Substitutions in a minibinder against a Knr4/Smi1-like domain-containing protein

The surface this binder covers on its target, a Knr4/Smi1-like domain-containing protein, consists mostly of loops, with a few residues from helices and a strand. It presents a mixture of aromatic side chains, glycines and charged groups. The binder is a helical miniprotein of 92 residues.

Target sequence: MNHFSNCEKKIGRADIAKNEEELSIILPDDFISHYLQFNGGTPEKSWWADDEDFEPVEVAGFKPFIYNSHTNDDPRSLIDGCYISMLDRQVIPENLFPFANDWGGNFFCLDLDDYSIVYFATDSFDEYLTMQENHIKLQRYLTNSFSNFVNGLVTEEDLS

Starting binder sequence: SEEEELERFHRQWQYLKAARRFVLRIHRILRKLLKRNDEGDPEYDRIEEAIDMADEIVKMVNDTMFENDPEKREEGMEDLREALEELEEIIN

Modelled complex:
């Protein structure tokens, strides 16, 4: 079991349902079950490595639904605020719901269309391409479910 | 001219990409160094401060890259240059 440290306060189903209603999205049961245990935080096993065609990517942290306190005032760091902000700026396509970052601010996203997990490489944005071309170019399929993503994360030692 | 403005935009973009790459390399080195130091050491606090600054700079780069207003983007470029200078002072 992959444990998460530095999580924000424990949340309930009602907290998640409020976000689903406000954003007009439906989150899968495995995603919800995870967040009921770990609201944000940093996974102990943080690396995704699927094959030799792509470099491994590291999860820096998961986005919380709610902060412990009002000490962090940036709503764009919350899972809903990040999604709204990135859509407003047209950085991500509407179907990608970002829940985590690597250290460079690239996104790990839940695809709302089929609940697969997609890595979205904002650092590879090409100013010579259209928005639609970038949205297609920057996606990298990782796995078919949130549970498979979290359980598939490995340690840095496992990459050697 | 339009040609000059387009060239400035592309230079800004190239600078932002280079700055991001540079800071992320430093960030990775600093994270490894932090693990090798004890919390009581003066070096630990300096490394921790540098990591925090590197995190802030990555956010500044990303905000500036996706800023559509040319005036606000130029302000972001200036803020970034100052922050990079501060980071270099901390790590030296």
């Amino acid at each position: 079991m992959n444990h998460f440290s530095n999580c924000e306060k424990k949340i309930g189903r009602a907290d998640i349902a409020k976000n689903e209603e406000e954003l007009s999205i439906i989150l899968p049961d495995d995603f919800i079950s995870h967040y009921l245990q770990f609201n944000g935080g940093t996974p102990e096993k943080s690396w995704w490595a699927d094959d030799e065609d792509f470099e491994p990517v590291e999860v820096a942290g998961f986005k919380p639904f709610i902060y412990n306190s009002h000490t962090n005032d940036d709503p764009r760091s919350l899972i809903d605020g990040c999604y709204i902000s990135m859509l407003d700026r047209q950085v991500i396509p509407e179907n990608l719901f970002p829940f985590a970052n690597d250290w460079g601010g690239n996104f790990f996203c839940l695809d709302l269309d089929d609940y697969s997990i997609v890595y979205f490489a904002t650092d590879s944005f090409d100013e010579y391409l259209t928005m639609q071309e970038n949205h297609i170019k920057l996606q990298r399929y990782l796995t078919n479910s949130f549970s498979n993503f979290v359980n598939g994360l490995v340690t840095e030692e496992d990459l050697s | 001219s339009e040609e000059e403005e387009l060239e400035r935009f592309h230079r800004q973009w190239q600078y932002l990409k280079a700055a991001r790459r540079f800071v992320l390399r430093i960030h990775r080195i600093l994270r490894k160094l932090l693990k090798r130091n004890d919390e009581g050491d003066p070096e630990y606090d300096r490394i921790e401060e540098a990591i925090d600054m590197a995190d802030e700079i990555v956010k500044m780069v990303n905000d500036t890259m996706f800023e559509n207003d040319p005036e606000k983007r130029e302000e972001g470029m200036e803020d970034l240059r100052e922050a990079l200078e501060e980071l270099e002072e901390i790590i030296n």

Every structure and every effect on binding described here comes from computational prediction, not from measurement. Each mutant is made from, and compared with, the current lead, meaning the best design up to that point.

1. Problem: In the binder's second helix, D63 forms salt bridges with target R76 and R89. Is the D63P mutant predicted to lose or gain affinity relative to the starting design? Solution: It loses a great deal of predicted affinity, and the starting design remains the lead. The mutant cannot be placed reliably on the target. Proline removes the negative charge and also tends to disrupt helices, so either effect could be responsible.

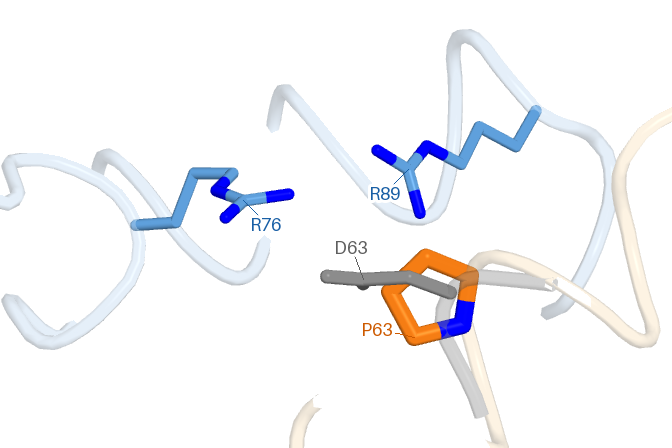
D63P is overlaid on the earlier design's pose near target R76 and R89, with the old side chain gray, the new one orange and target residues blue. The close-ups each come from a single predicted structure, whose polar contacts are dashed; the text follows the consensus of the predictions, so the two can differ.

2. Problem: In the binder's first helix, R20 lies against target G104 and D123 and hydrogen bonds to the G104 backbone. Is predicted binding diminished in the R20K mutant? Solution: No, it is enhanced, and this mutant becomes the current lead. Lysine keeps the backbone hydrogen bond and forms a salt bridge with target D123. Its compact charged tip probably serves both partners more easily than arginine's broad one.

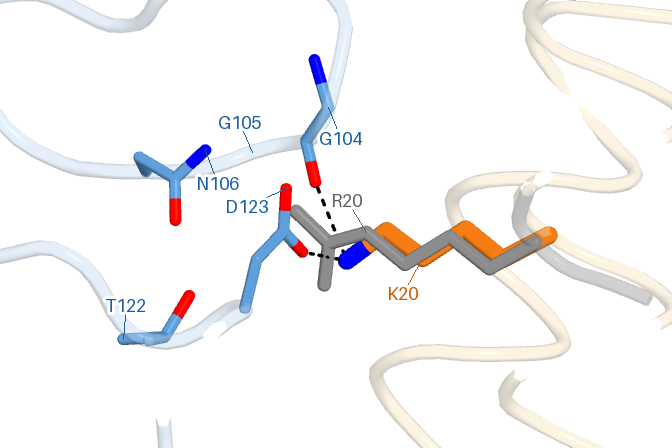
R20K is shown with target G104, G105, N106, T122 and D123.

3. Problem: Binder N37 sits in a loop and has no lasting contact with the target. What is the call on N37T: keep, cut or indifferent? Solution: Indifferent; modelled binding is flat, and the substitution is not carried forward. Threonine also stays clear of the target, which likely explains the result.

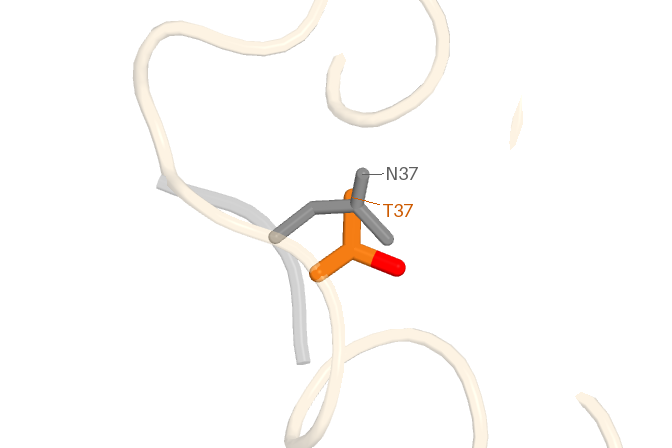
N37T is shown with no target residue near enough to draw.

4. Problem: H10, in the binder's first helix, rests against target E127 and Y128. Does H10Y show enhanced predicted affinity over the current lead? Solution: No, it is diminished, so histidine stays. Tyrosine touches the same two residues, and the contacts alone do not explain the loss.

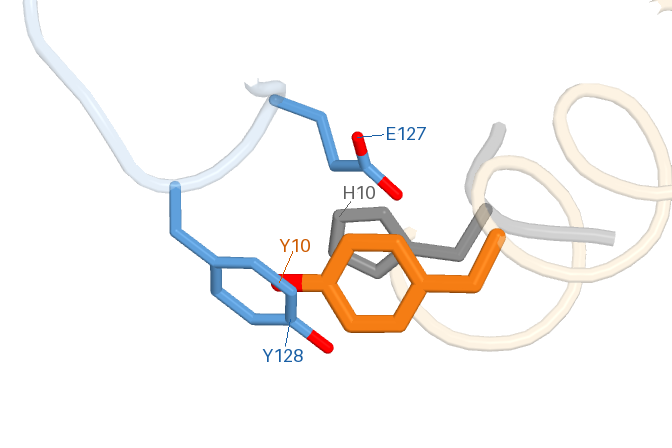
H10Y is shown beside target E127 and Y128.

5. Problem: L24, also in the binder's first helix, nestles against target W103 and G104. Would you expect L24S to lose or gain affinity? Solution: It is predicted to lose affinity, and the current lead stands. Serine only grazes those residues. A small polar side chain probably cannot replace the nonpolar surface that leucine offers the tryptophan.

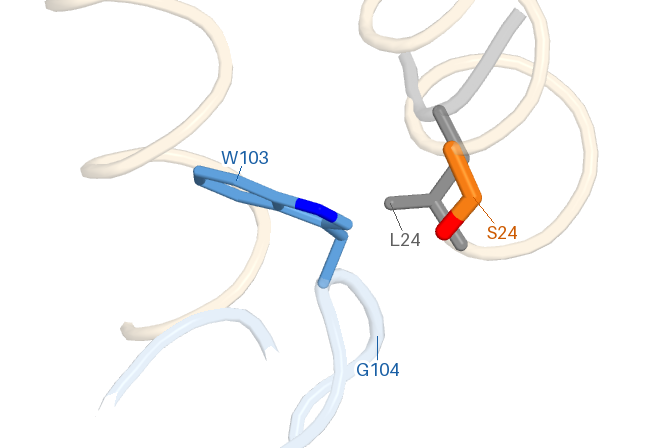
L24S is shown beside target W103 and G104.

6. Problem: From the binder's second helix, N62 hydrogen bonds to the backbone of target G104. Is computed binding diminished in the N62S mutant? Solution: Yes, greatly, so asparagine is retained. Serine loses that bond and merely brushes target R89, while the backbone of binder F66 gains a hydrogen bond to the same arginine. Serine is presumably too short to reach the glycine, and the new bond does not appear to compensate.

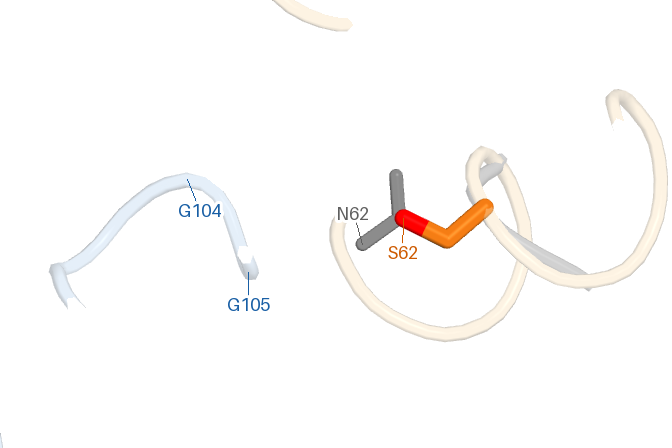
N62S is shown with target G104 and G105.

7. Problem: W13, in the binder's first helix, leans on target F125 and E127 and hydrogen bonds to the latter. Is W13V one to keep, one to cut, or a matter of indifference? Solution: Keep it; predicted binding improves by a wide margin, and the current lead now carries R20K and W13V. Valine touches both residues without the hydrogen bond. Nearby, binder F9 now reaches target F125, binder H10 hydrogen bonds to the backbone of target E127, and binder Q14 hydrogen bonds to target Y128. The bulky tryptophan may have kept the rest of the helix from settling against this loop.

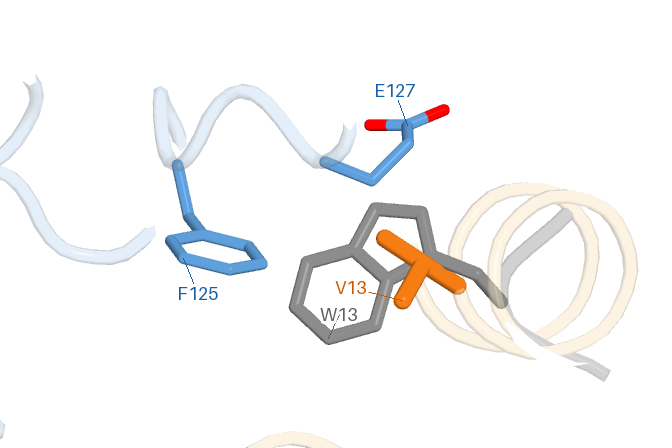
W13V is shown with target F125 and E127.

8. Problem: V58, in the binder's second helix, sits against target G104. Does V58E show enhanced modelled affinity over the current lead? Solution: No, it is sharply diminished, and valine stays. The glutamate lies against target G104 and G105. Binder K20 gains a hydrogen bond to target T122 and binder K59 a salt bridge with target D74, although binder E56 also brings a like charge near that aspartate. Meanwhile, binder H10, Q14 and K17 lose polar links to target E127 and Y128. A charge pressed against glycines is probably costly to bury and may shift the whole binder.

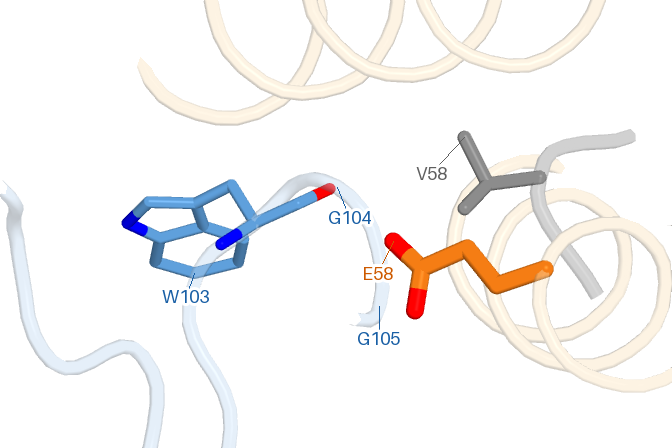
V58E is shown with target W103, G104 and G105.

9. Problem: Binder N68 is a loop residue with no persistent target partner. Does N68P lose or gain predicted affinity? Solution: Neither, and the current lead is unchanged. Proline has no partner either. Elsewhere, binder L6 meets target Y128, and binder H10 trades its bond to the backbone of target E127 for other hydrogen bonds to E127 and Y128, while binder Q14 loses its bonds to both. These changes may roughly cancel.

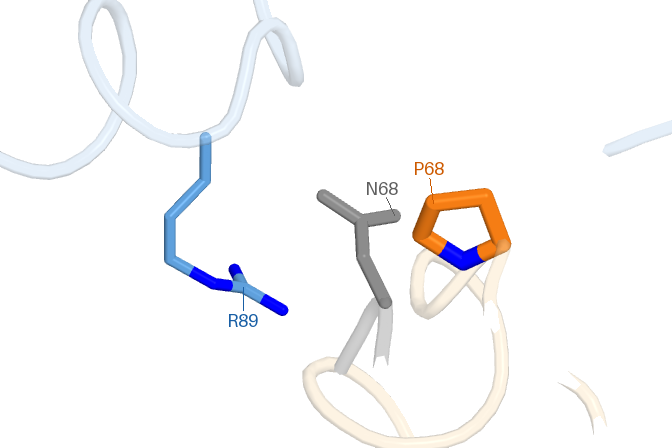
N68P is shown with target R89.

10. Problem: In the binder's first helix, Q14 hydrogen bonds to target E127 and Y128. Is binding expected to be diminished in the Q14R mutant? Solution: No, it is predicted to stay about the same, and glutamine remains. Arginine makes only glancing contact with the pair, which suggests that the glutamine's hydrogen bonds add little on their own.

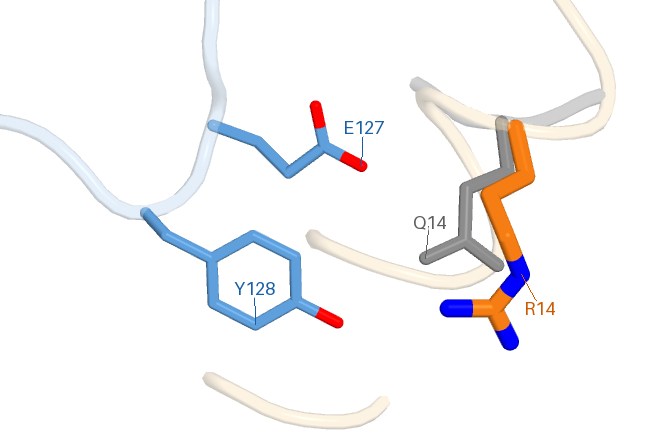
Q14R is shown beside target E127 and Y128.

11. Problem: F66, in the binder's second helix, fits against target V91, T122, F125 and M131. What is the call on F66E: keep, cut or indifferent? Solution: Cut; computed binding worsens severely. Glutamate forms a salt bridge with target R89 but retains only V91 from the old partners. Binder V13 also parts from target F125, and contacts shift around binder H10, Q14 and K20. This largely nonpolar patch probably needs a large hydrophobic side chain, for which a charge pair is a poor exchange.

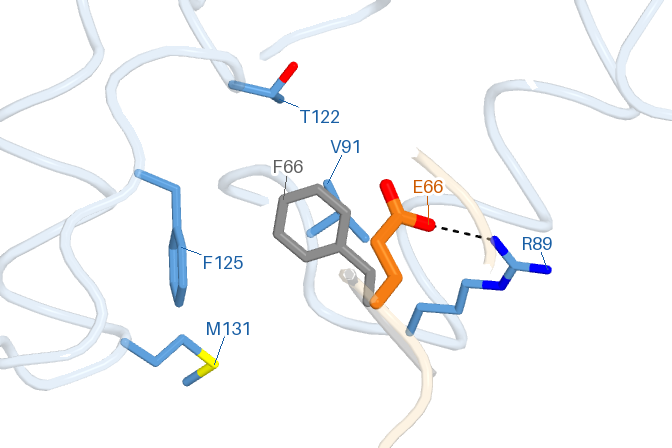
F66E is shown among target R89, V91, T122, F125 and M131.

12. Problem: In the current lead, H10 of the first helix touches target E127 and Y128 and hydrogen bonds to the E127 backbone. Does H10R show enhanced predicted affinity? Solution: No, it is comparable, so histidine stays. Arginine preserves these interactions, though binder F66 loses touch with target M131. Arginine may mimic histidine's hydrogen bonding better than tyrosine does, but tyrosine is tested only in an earlier lead, so the comparison is uncertain.

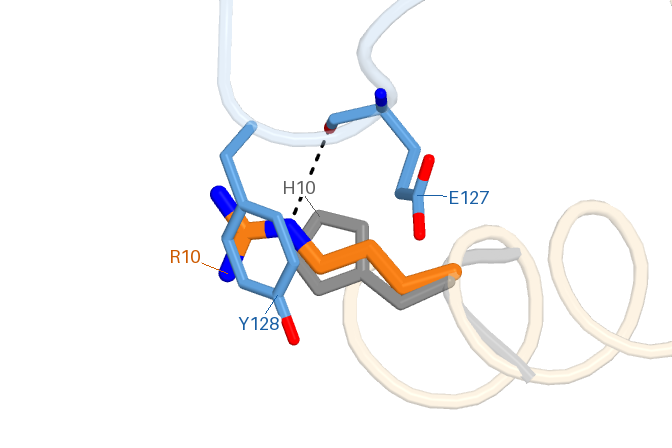
H10R is shown beside target E127 and Y128.

13. Problem: E86, in the binder's third helix, makes no sustained contact with the target. Is E86R predicted to lose or gain affinity? Solution: Neither, and the substitution is set aside. Arginine does not engage the target either, so the charge reversal is probably too remote to matter.

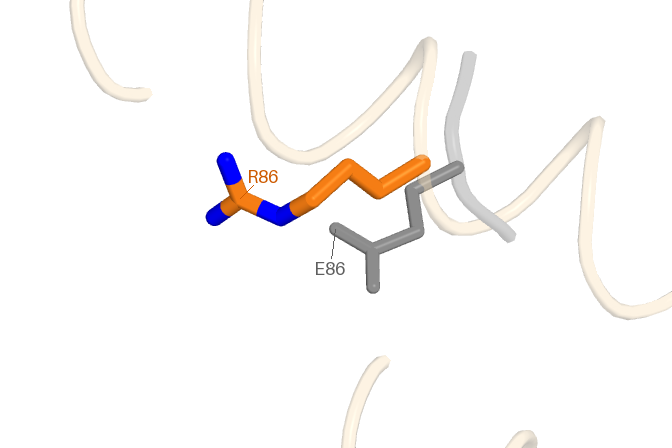
E86R is shown with no target residue close enough to include.

14. Problem: E4, near the start of the binder's first helix, has no regular target partner. Is modelled binding diminished in the E4D mutant? Solution: No, it is essentially unchanged, and the current lead stands. Aspartate keeps the charge and likewise stays off the target, so the interface presumably sees little difference.

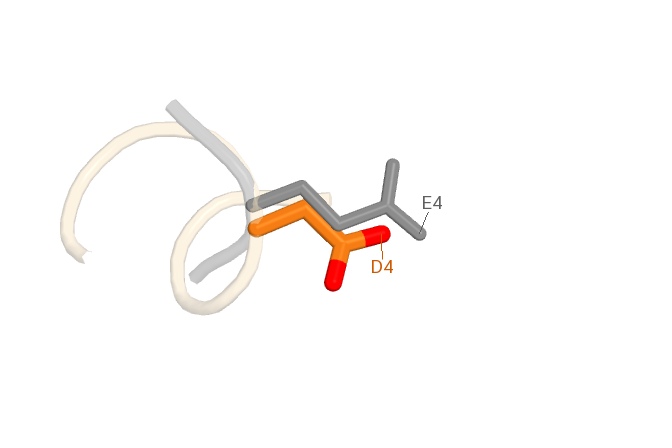
E4D is shown with no target residue within drawing range.

15. Problem: E67, in a loop just after the binder's second helix, skims target R89. Is E67V a keep, a cut, or indifferent? Solution: Indifferent; predicted binding is level, and glutamate is retained. Valine makes no lasting target contact, and binder F66 slips away from target M131. Neither lost contact seems to contribute much.

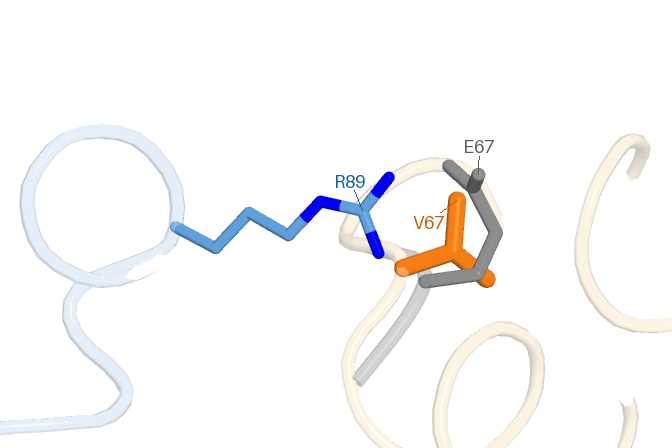
E67V is shown with target R89.

The best design overall carries R20K and W13V. It is predicted to bind far better than the starting design, and its interface is modelled with confidence.

Final binder sequence: SEEEELERFHRQVQYLKAAKRFVLRIHRILRKLLKRNDEGDPEYDRIEEAIDMADEIVKMVNDTMFENDPEKREEGMEDLREALEELEEIIN

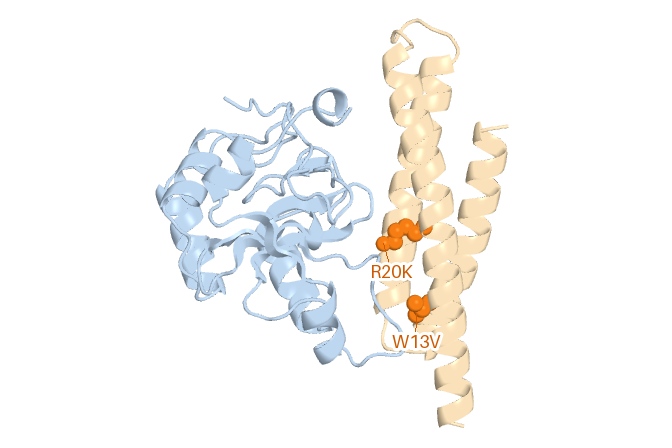
The whole final complex is shown with the target pale blue, the binder pale orange, and the side chains from W13V and R20K as orange spheres.

For this target, the predictions favor a binder that lays two helices across the loops around target G104 and F125. At the first site, they favor binder K20 and N62 as hydrogen bond donors to the G104 backbone, with the lysine also pairing with target D123. Nonpolar binder L24 and V58 cover the same loop. At the second site, they favor a compact valine at binder position 13 and a large hydrophobic ring at position 66, while histidine or arginine serves at position 10. Binder D63, facing target R76 and R89, is best retained, although proline is the only alternative tried.

The final model also places binder H27 and R31 against target W103, and binder F9 and M65 against target F125. Salt bridges join binder R31 to target E58 and binder K17 to target E127. None of these binder positions is tested by substitution.

The predictions disfavor serine at binder position 24 or 62, glutamate at 58 or 66, proline at 63, tryptophan at 13 and tyrosine at 10. The substitutions tried at binder positions 4, 14, 37, 67, 68 and 86 make little difference to computed binding.